Designing a minibinder against a Capnocytophaga immunity protein

The target is an Immunity protein 43 domain-containing protein from Capnocytophaga, possibly just one domain of it. The site considered here consists mostly of strands and loops, with a mix of hydrophobic, polar and charged side chains.

The target sequence is: MSYYIIKSYSKDITEENFMLEMMDLKDNRWLINYGIQLEESFDYINFKMYGEEKLFFDQDIMTPYFGIYLLSERFQDVILQNSKISEGIQLLSFKLFNTDDKEIKHNYKIINFLQTEECINWEKSYFKIRDEAKKSYIFLDTVFDPLKIATLTKDLLCVDSEKSIFVCEEIKKEWQKMNLSGLTFSPVS

The starting minibinder, 85 residues long, is: MNILEQAEFYLKQMKIIANNGKVKTEYVEFLKDLMDDFVELREQKYEEDGTEENKEAYDKVLDVYEQFMYLFKLHREKKKEAEKQ

Structure prediction before any mutation:
Amino acid sequence: MSYYIIKSYSKDITEENFMLEMMDLKDNRWLINYGIQLEESFDYINFKMYGEEKLFFDQDIMTPYFGIYLLSERFQDVILQNSKISEGIQLLSFKLFNTDDKEIKHNYKIINFLQTEECINWEKSYFKIRDEAKKSYIFLDTVFDPLKIATLTKDLLCVDSEKSIFVCEEIKKEWQKMNLSGLTFSPVS
Amino acid sequence: MNILEQAEFYLKQMKIIANNGKVKTEYVEFLKDLMDDFVELREQKYEEDGTEENKEAYDKVLDVYEQFMYLFKLHREKKKEAEKQ
């Protein structure tokens, strides 16, 4: 099965006009995409937005930080209508604030996978251990293992520890037809 | 993303931070720690394998790091001045 890595890109967003700052750098954020079920009403991570709201709301996906994927209501619906890909995920709430610290209401969610898949070539990858007891890593340069990838069977999955999201070619092609804003793909191999 | 792409992404964030001033110091320090890590990793790769390719890769990340550090130091000095008032 051929996989593609999900990424976000917008030609309208530049380094001078938009940023999402992670708020409340508490240890709770490391729990996202760790392969465990989380309490949906709990605040794991929130964001402060710099720039025009239109730049945010025009996107169906944003990846403001490693392992964190913000999905529009439209993209959420696309995922949820397919039981094979919606199995084993949660959609977590987060708050969004402007530079005046006023809350911006929105229907975006963070995707959280209840299971993750081991496919890393640990010997060739570069990473740091952020918290060994929690098996929390920061990957600086990831190499995937083709033999481990060949054993994967899910159409949508999250890489254990590294937290990239893979999608199979069939689903990638389907999502490309839907013209989801900000969604881009890179081949795994 | 490769190492250079990640370093460039965080330089972009630092450019916005340098212009806005309301971003928490804790987040800015986190970005600096990441940038230090990217430089250290490229330096290690060049030390282990001294090819021209690895030297060029190290030089590129170092250039991004120097731009980041200029903005980081500028932001830090502005914050110190504001705290004295």

Every structure and outcome here is computed, and nothing has been measured in a lab. Each step makes one or more substitutions in the current lead, the best binder design so far. At first that is the starting design, which has no reliable predicted position on the target.

What does F30Y do in the binder's second helix? It makes a poorer predicted binder. Tyrosine keeps the aromatic ring and adds a hydroxyl, but neither version is placed reliably enough for contacts to explain the result.

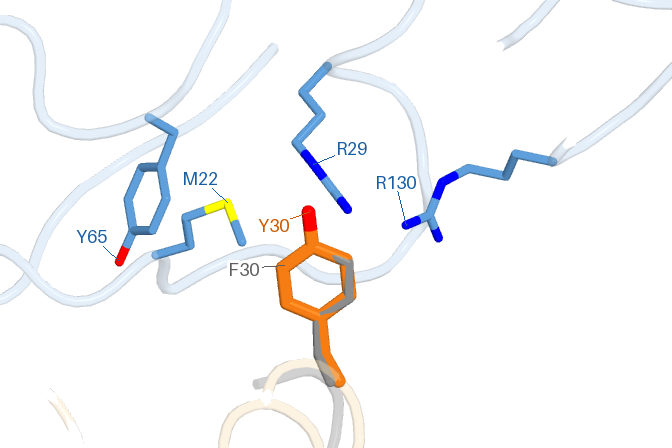
F30Y is shown with the old side chain in gray, the new one in orange and target residues M22, R29, Y65 and R130 in blue. Each close-up shows one of several predicted models, with close polar atoms joined by dashes; the discussion ignores those that don't recur across predictions.

How does K24P fare in the loop between the first two helices? It ranks lower than the start. Proline removes a positive charge and restricts the backbone, but the docking remains uncertain, so neither effect can be blamed.

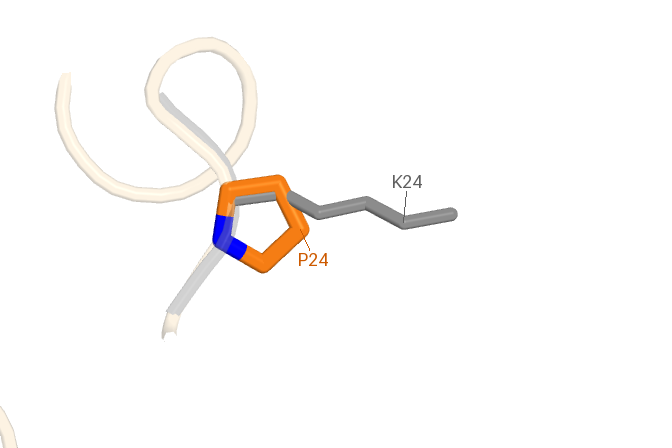
K24P is shown with the old binder laid onto the new pose and no target residue near enough to draw.

What comes of I16W in the first helix with Y27I and L34M in the second? The combination ranks lower. It adds a large ring, removes another and introduces a flexible methionine, without yielding a dependable interface in which to judge them.

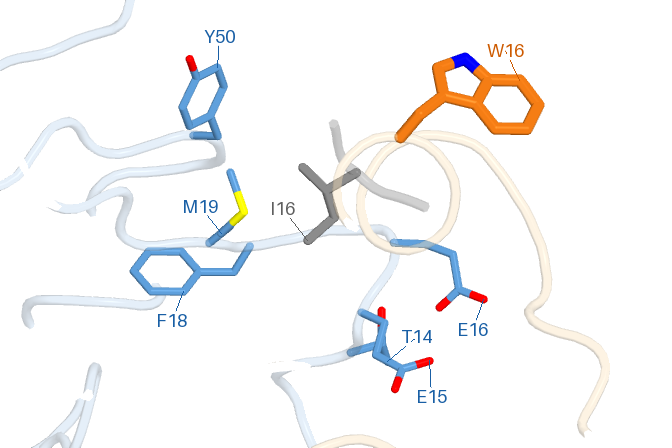
I16W is shown with target T14, E15, E16, F18, M19 and Y50.

What is the effect of Q13R in the first helix? A poorer predicted binder results. A neutral amide becomes a longer, positively charged side chain, and neither has a target partner that can be identified with confidence.

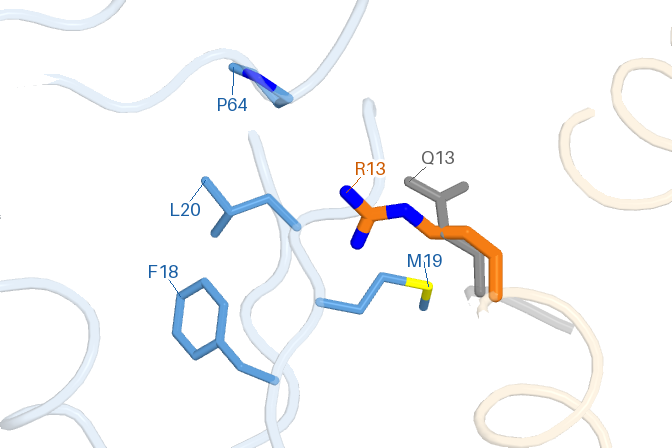
Q13R appears with target F18, M19, L20 and P64.

Where does F38V, in the second helix, leave the design? It ranks below the current lead. Valine offers less hydrophobic surface and generally suits helices less well, though no trustworthy contacts confirm either explanation.

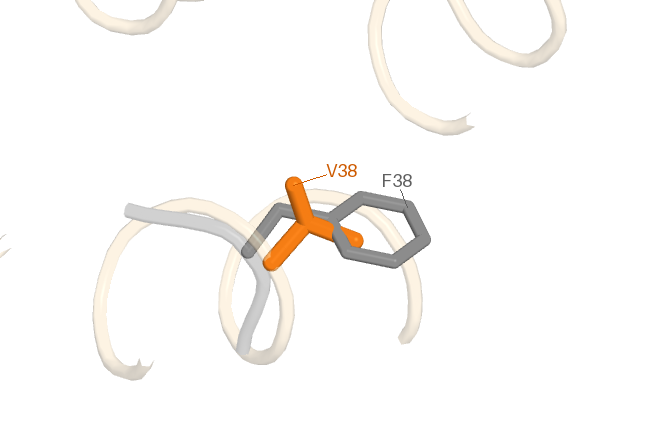
F38V is shown with the old binder overlaid on the new pose and no target residue in drawing range.

What about I3L in the first helix with Y27E and L41Y in the second? This variant ranks lower. Position 3 changes its branching, 27 trades a ring for an acid, and 41 gains a ring. How the binder meets the target is still unresolved.

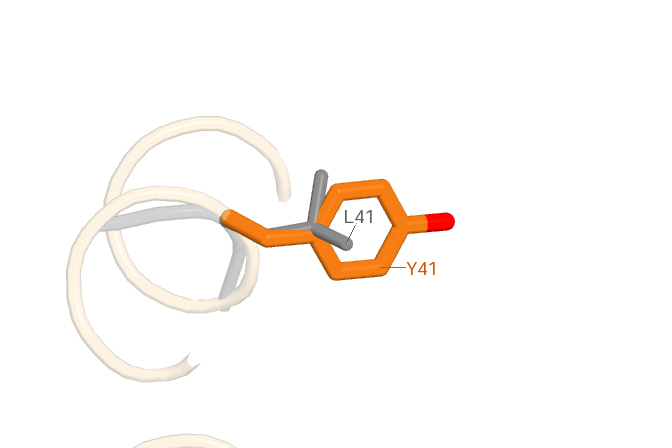
L41Y appears with the old binder laid onto the new pose and no target residue close enough to show.

How does the first helix take Q6K, F9K and Q13K? The design is a poorer predicted binder. The lysines crowd positive charge along one helical face and displace a hydrophobic ring, a possible cost that the uncertain docking cannot confirm.

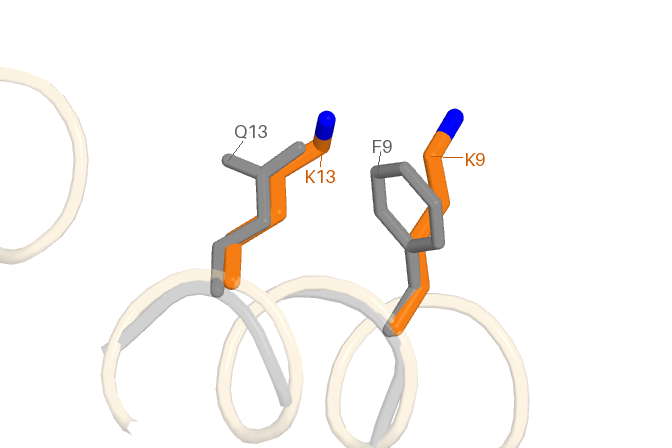
Q13K and F9K are shown with the old binder overlaid on the new pose and no target residue nearby.

What follows from Q13M and K15Y in the first helix plus F30E in the second? The result ranks lower. The first helix becomes more hydrophobic and the second more acidic, with no reliable contacts to show which matters.

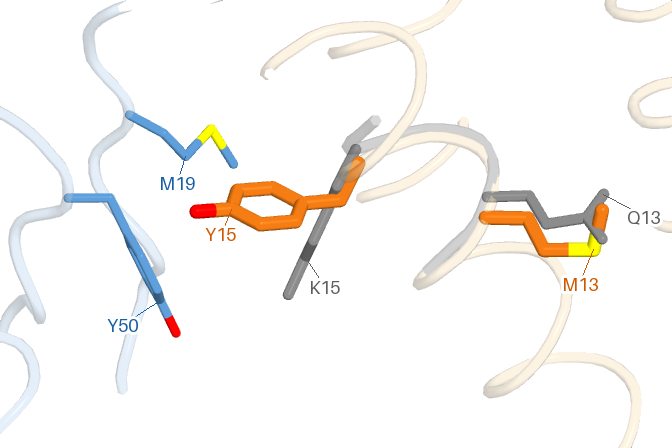
K15Y and Q13M appear with target M19 and Y50, the old binder laid onto the new pose.

How do F9Y, K24L and L41V perform together? They give a poorer predicted binder. The first helix gains a hydroxyl, the loop loses a charge and a second-helix side chain shrinks. The placement remains doubtful, and the starting design is still the current lead.

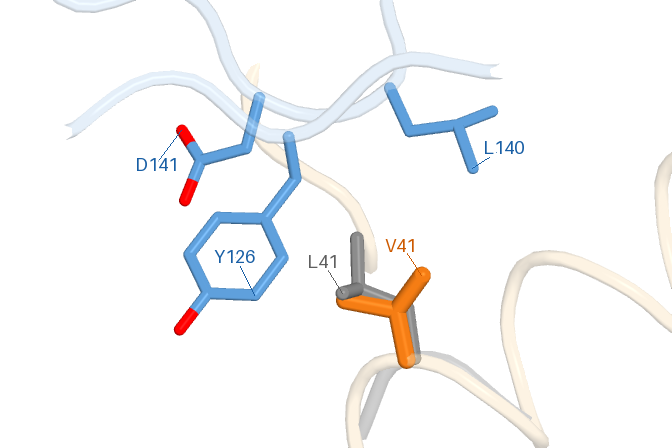
L41V is shown with target Y126, L140 and D141.

What does I16F do in the first helix? It ranks far higher and becomes the current lead. The binder now has a well-defined predicted position, with F16 resting against target E15, E16, F18, M19 and Y50. A flat ring plausibly fits this patch of aromatic, methionine and glutamate side chains better than branched isoleucine does. The earlier I16W also supplies a ring, but a bulkier one alongside two other substitutions, so it does not show whether tryptophan alone would serve.

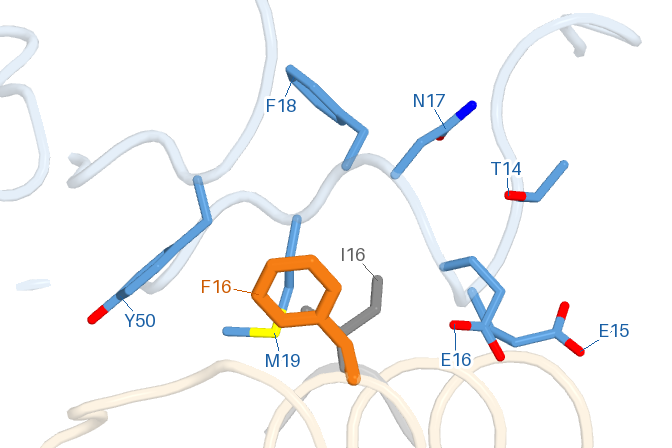
I16F is shown among target T14, E15, E16, N17, F18, M19 and Y50.

What happens with F9L, L31K and R42Q? The design ranks far lower and is set aside. In the current lead, F9 in the first helix grazes target T63 and P64. In the second helix, R42 lies against target L140, and L31 has no consistent target partner. After the substitutions, the binder can no longer be placed reliably. A lysine at 31 might disturb the binder's own hydrophobic packing, but this step does not separate the three.

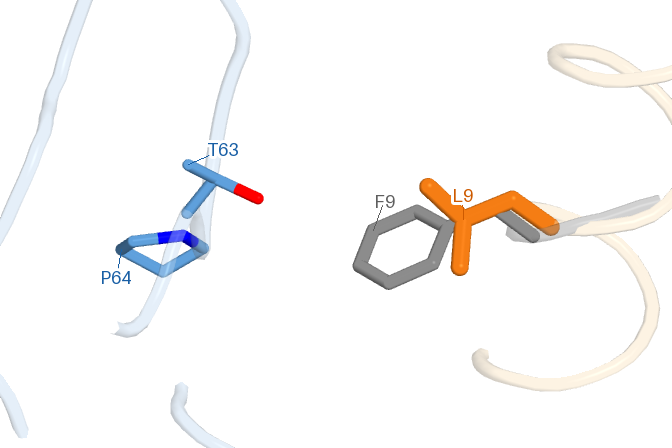
F9L appears with target T63 and P64, the variant laid onto the earlier design's pose.

How does F30E fare as a single substitution? It is a poorer predicted binder than the current lead. The ring of F30 sits against target M22, L25, R29 and Y65, whereas glutamate forms a salt bridge with R29 and a hydrogen bond to Y65. Elsewhere, binder Y10 loses target Y65, and binder I3 shifts from target F139 and L140 to D141. Binder E5 gains a salt bridge with target K7, and binder Q6 a hydrogen bond to the backbone of target L140. The new polar links apparently do not repay the lost packing.

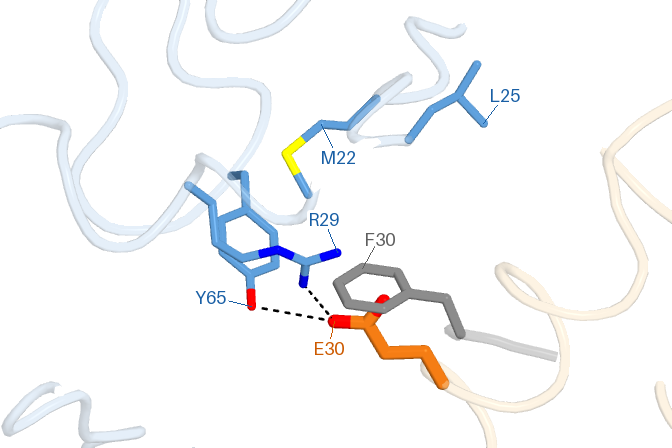
F30E is shown with target M22, L25, R29 and Y65.

What comes of Q13W, K15R and L41I? Together they make a far poorer predicted binder. In the first helix, W13 still meets target M19, and R15 adds a salt bridge to the existing contact with target E15. In the second, I41 keeps target Y126 and L140 but loses leucine's reach to F127, K128 and I138. Binder Y10 again loses target Y65 and binder I3 again shifts to target D141, while binder Q6 and D37 pick up target L140. Isoleucine's branching may fit these strands poorly, but the bulky tryptophan could also be responsible. None is kept.

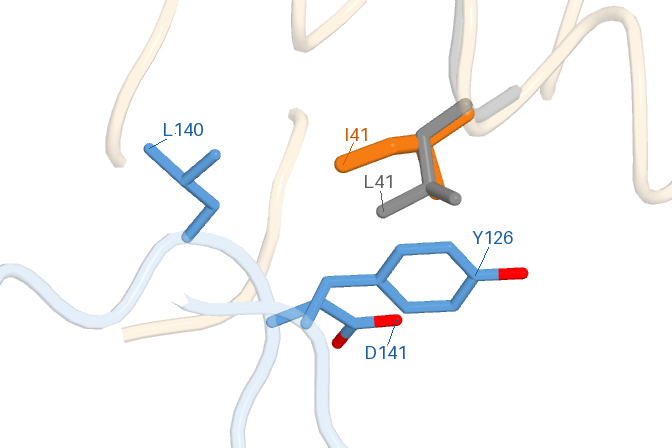
L41I appears with target Y126, L140 and D141, the old binder laid onto the new pose.

Where does F9L stand by itself? It ranks higher and joins I16F in the current lead. Like phenylalanine, leucine only brushes target T63 and P64, and it adds a light touch on Y65. Elsewhere, binder E5 forms a salt bridge with target K7, binder K12 meets target T14, and binder R42 hydrogen-bonds to the backbone of target L140. Binder I3 loses target F139, and binder D37 loses target K128 and I138. The smaller side chain may let the helices settle more favorably. The earlier large drop with F9L therefore probably involves L31K, R42Q or both.

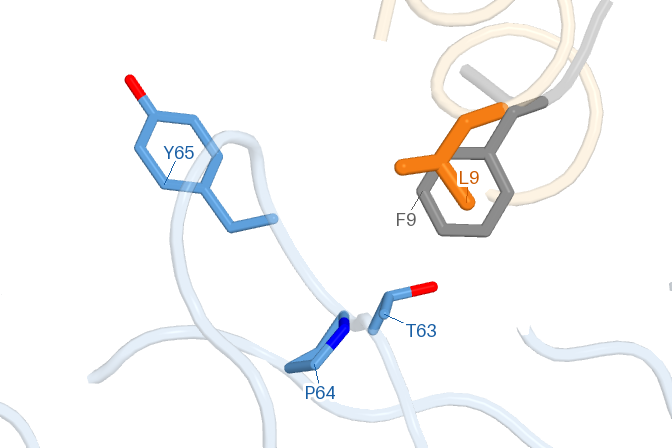
F9L is shown beside target T63, P64 and Y65.

What is the effect of N20D, K24P and Q44E? The design is a better predicted binder, and all three are carried forward. D20, late in the first helix, comes into faint contact with target Y50, where asparagine has no consistent partner. In the loop, P24 rests on target E21, which lysine only skims. In the second helix, E44 gives up glutamine's slight contact with target Y126. Binder Q13 gains a hydrogen bond to the backbone of target L20 and binder D37 regains target I138, while binder E26, Y27 and F30 leave target L25. Proline may shape the loop usefully in this setting, but it cannot take the credit, particularly as K24P alone ranks lower in the starting design.

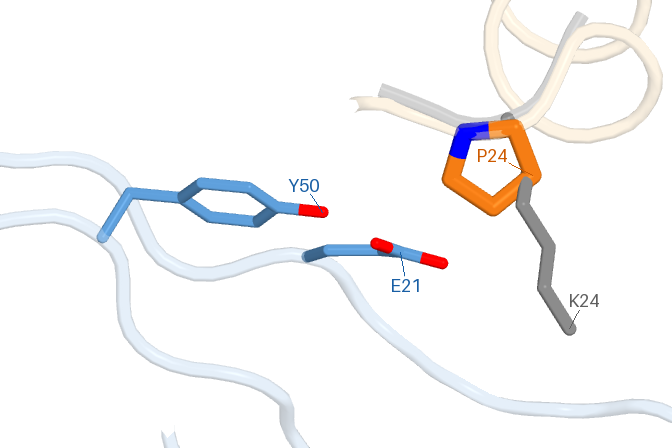
K24P is shown with target E21 and Y50.

How does the first helix take Y10L? The variant ranks far lower, so tyrosine stays. Y10 lies against target Y65, while leucine finds no lasting contact. Also lost are binder Q13's hydrogen bond to target L20, binder Y27's contact with target M19 and binder D37's with target I138. The long aromatic side chain seems to reach a loop that leucine cannot, steadying the wider interface.

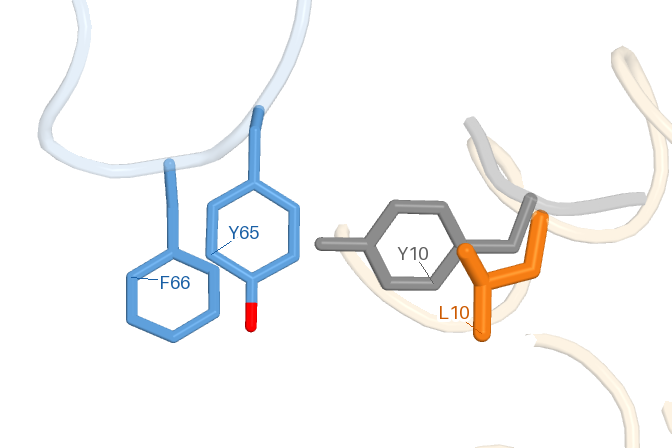
Y10L appears with target Y65 and F66.

What does R42Q do alone in the second helix? It gives a poorer predicted binder and is not kept. Arginine lies against target L140, hydrogen-bonds to its backbone and forms a salt bridge with target D141. The shorter, neutral glutamine retains only the packing. Binder D20 settles against target Y50 and binder E48 gains a hydrogen bond to target Y126, but these apparently fail to compensate.

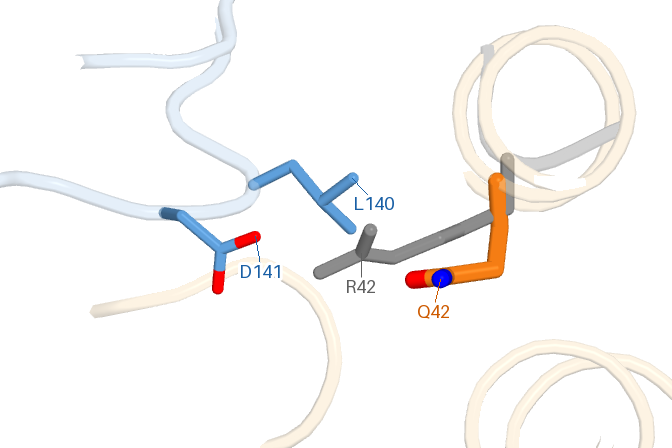
R42Q is shown with target L140 and D141.

What about L31K, R42Q and E48K, all in the second helix? This design ranks far lower. Neither L31 nor E48 consistently touches the target in the current lead, while R42 holds target L140 and D141. The variant has no dependable docking at all. Since the drop exceeds that of R42Q alone, one or both lysines likely contribute. L31K occurs in both variants that lose an established placement, which suggests a structural role for leucine, although it is never tested alone.

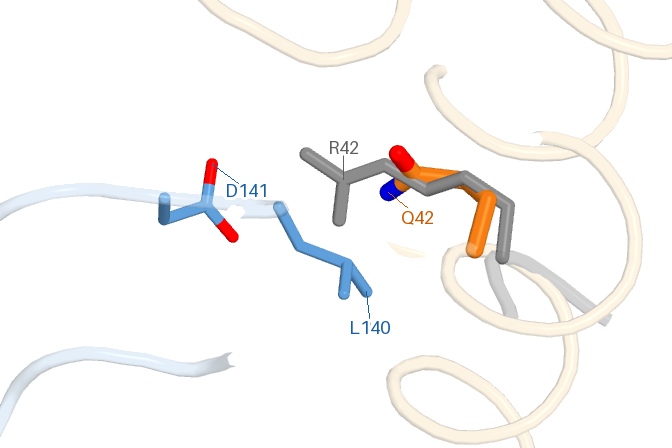
R42Q appears with target L140 and D141, the variant laid onto the earlier design's pose.

The best design overall carries F9L, I16F, N20D, K24P and Q44E. It ranks far higher than the start and has a confidently predicted interface.

Its sequence is: MNILEQAELYLKQMKFIANDGKVPTEYVEFLKDLMDDFVELREEKYEEDGTEENKEAYDKVLDVYEQFMYLFKLHREKKKEAEKQ

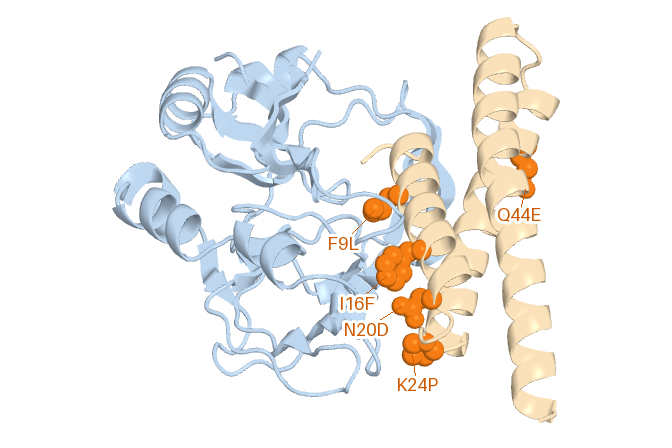
The whole final complex is shown with the target in pale blue, the binder in pale orange and the side chains that differ from the start as orange spheres.

What does this target want from a binder? The predictions favor aromatic side chains at separate patches: binder F16 against target residues E15 to M19 and Y50, binder Y10 against target Y65, and binder F30 against target M22, R29 and Y65. They favor arginine at binder position 42, where it reaches both target D141 and the backbone of L140, and leucine over phenylalanine at the lightly touching position 9.

Other preferences are less certain because no single substitution tests them in a reliably docked design. Binder L41 covers target K128, I138 and L140, binder Q13 bonds to the backbone of target L20, and binder P24, favored in company with D20 and E44, meets target E21. The binder's acidic E5, D37 and E40 supply salt bridges to the target's basic K7, K128 and R130.

The predictions argue against giving up the ring at binder position 10, exchanging the ring at 30 for an acid even when it gains a salt bridge, and replacing R42 with glutamine. More tentatively, they disfavor a positive charge at position 31, even though the leucine there makes no regular contact with the target.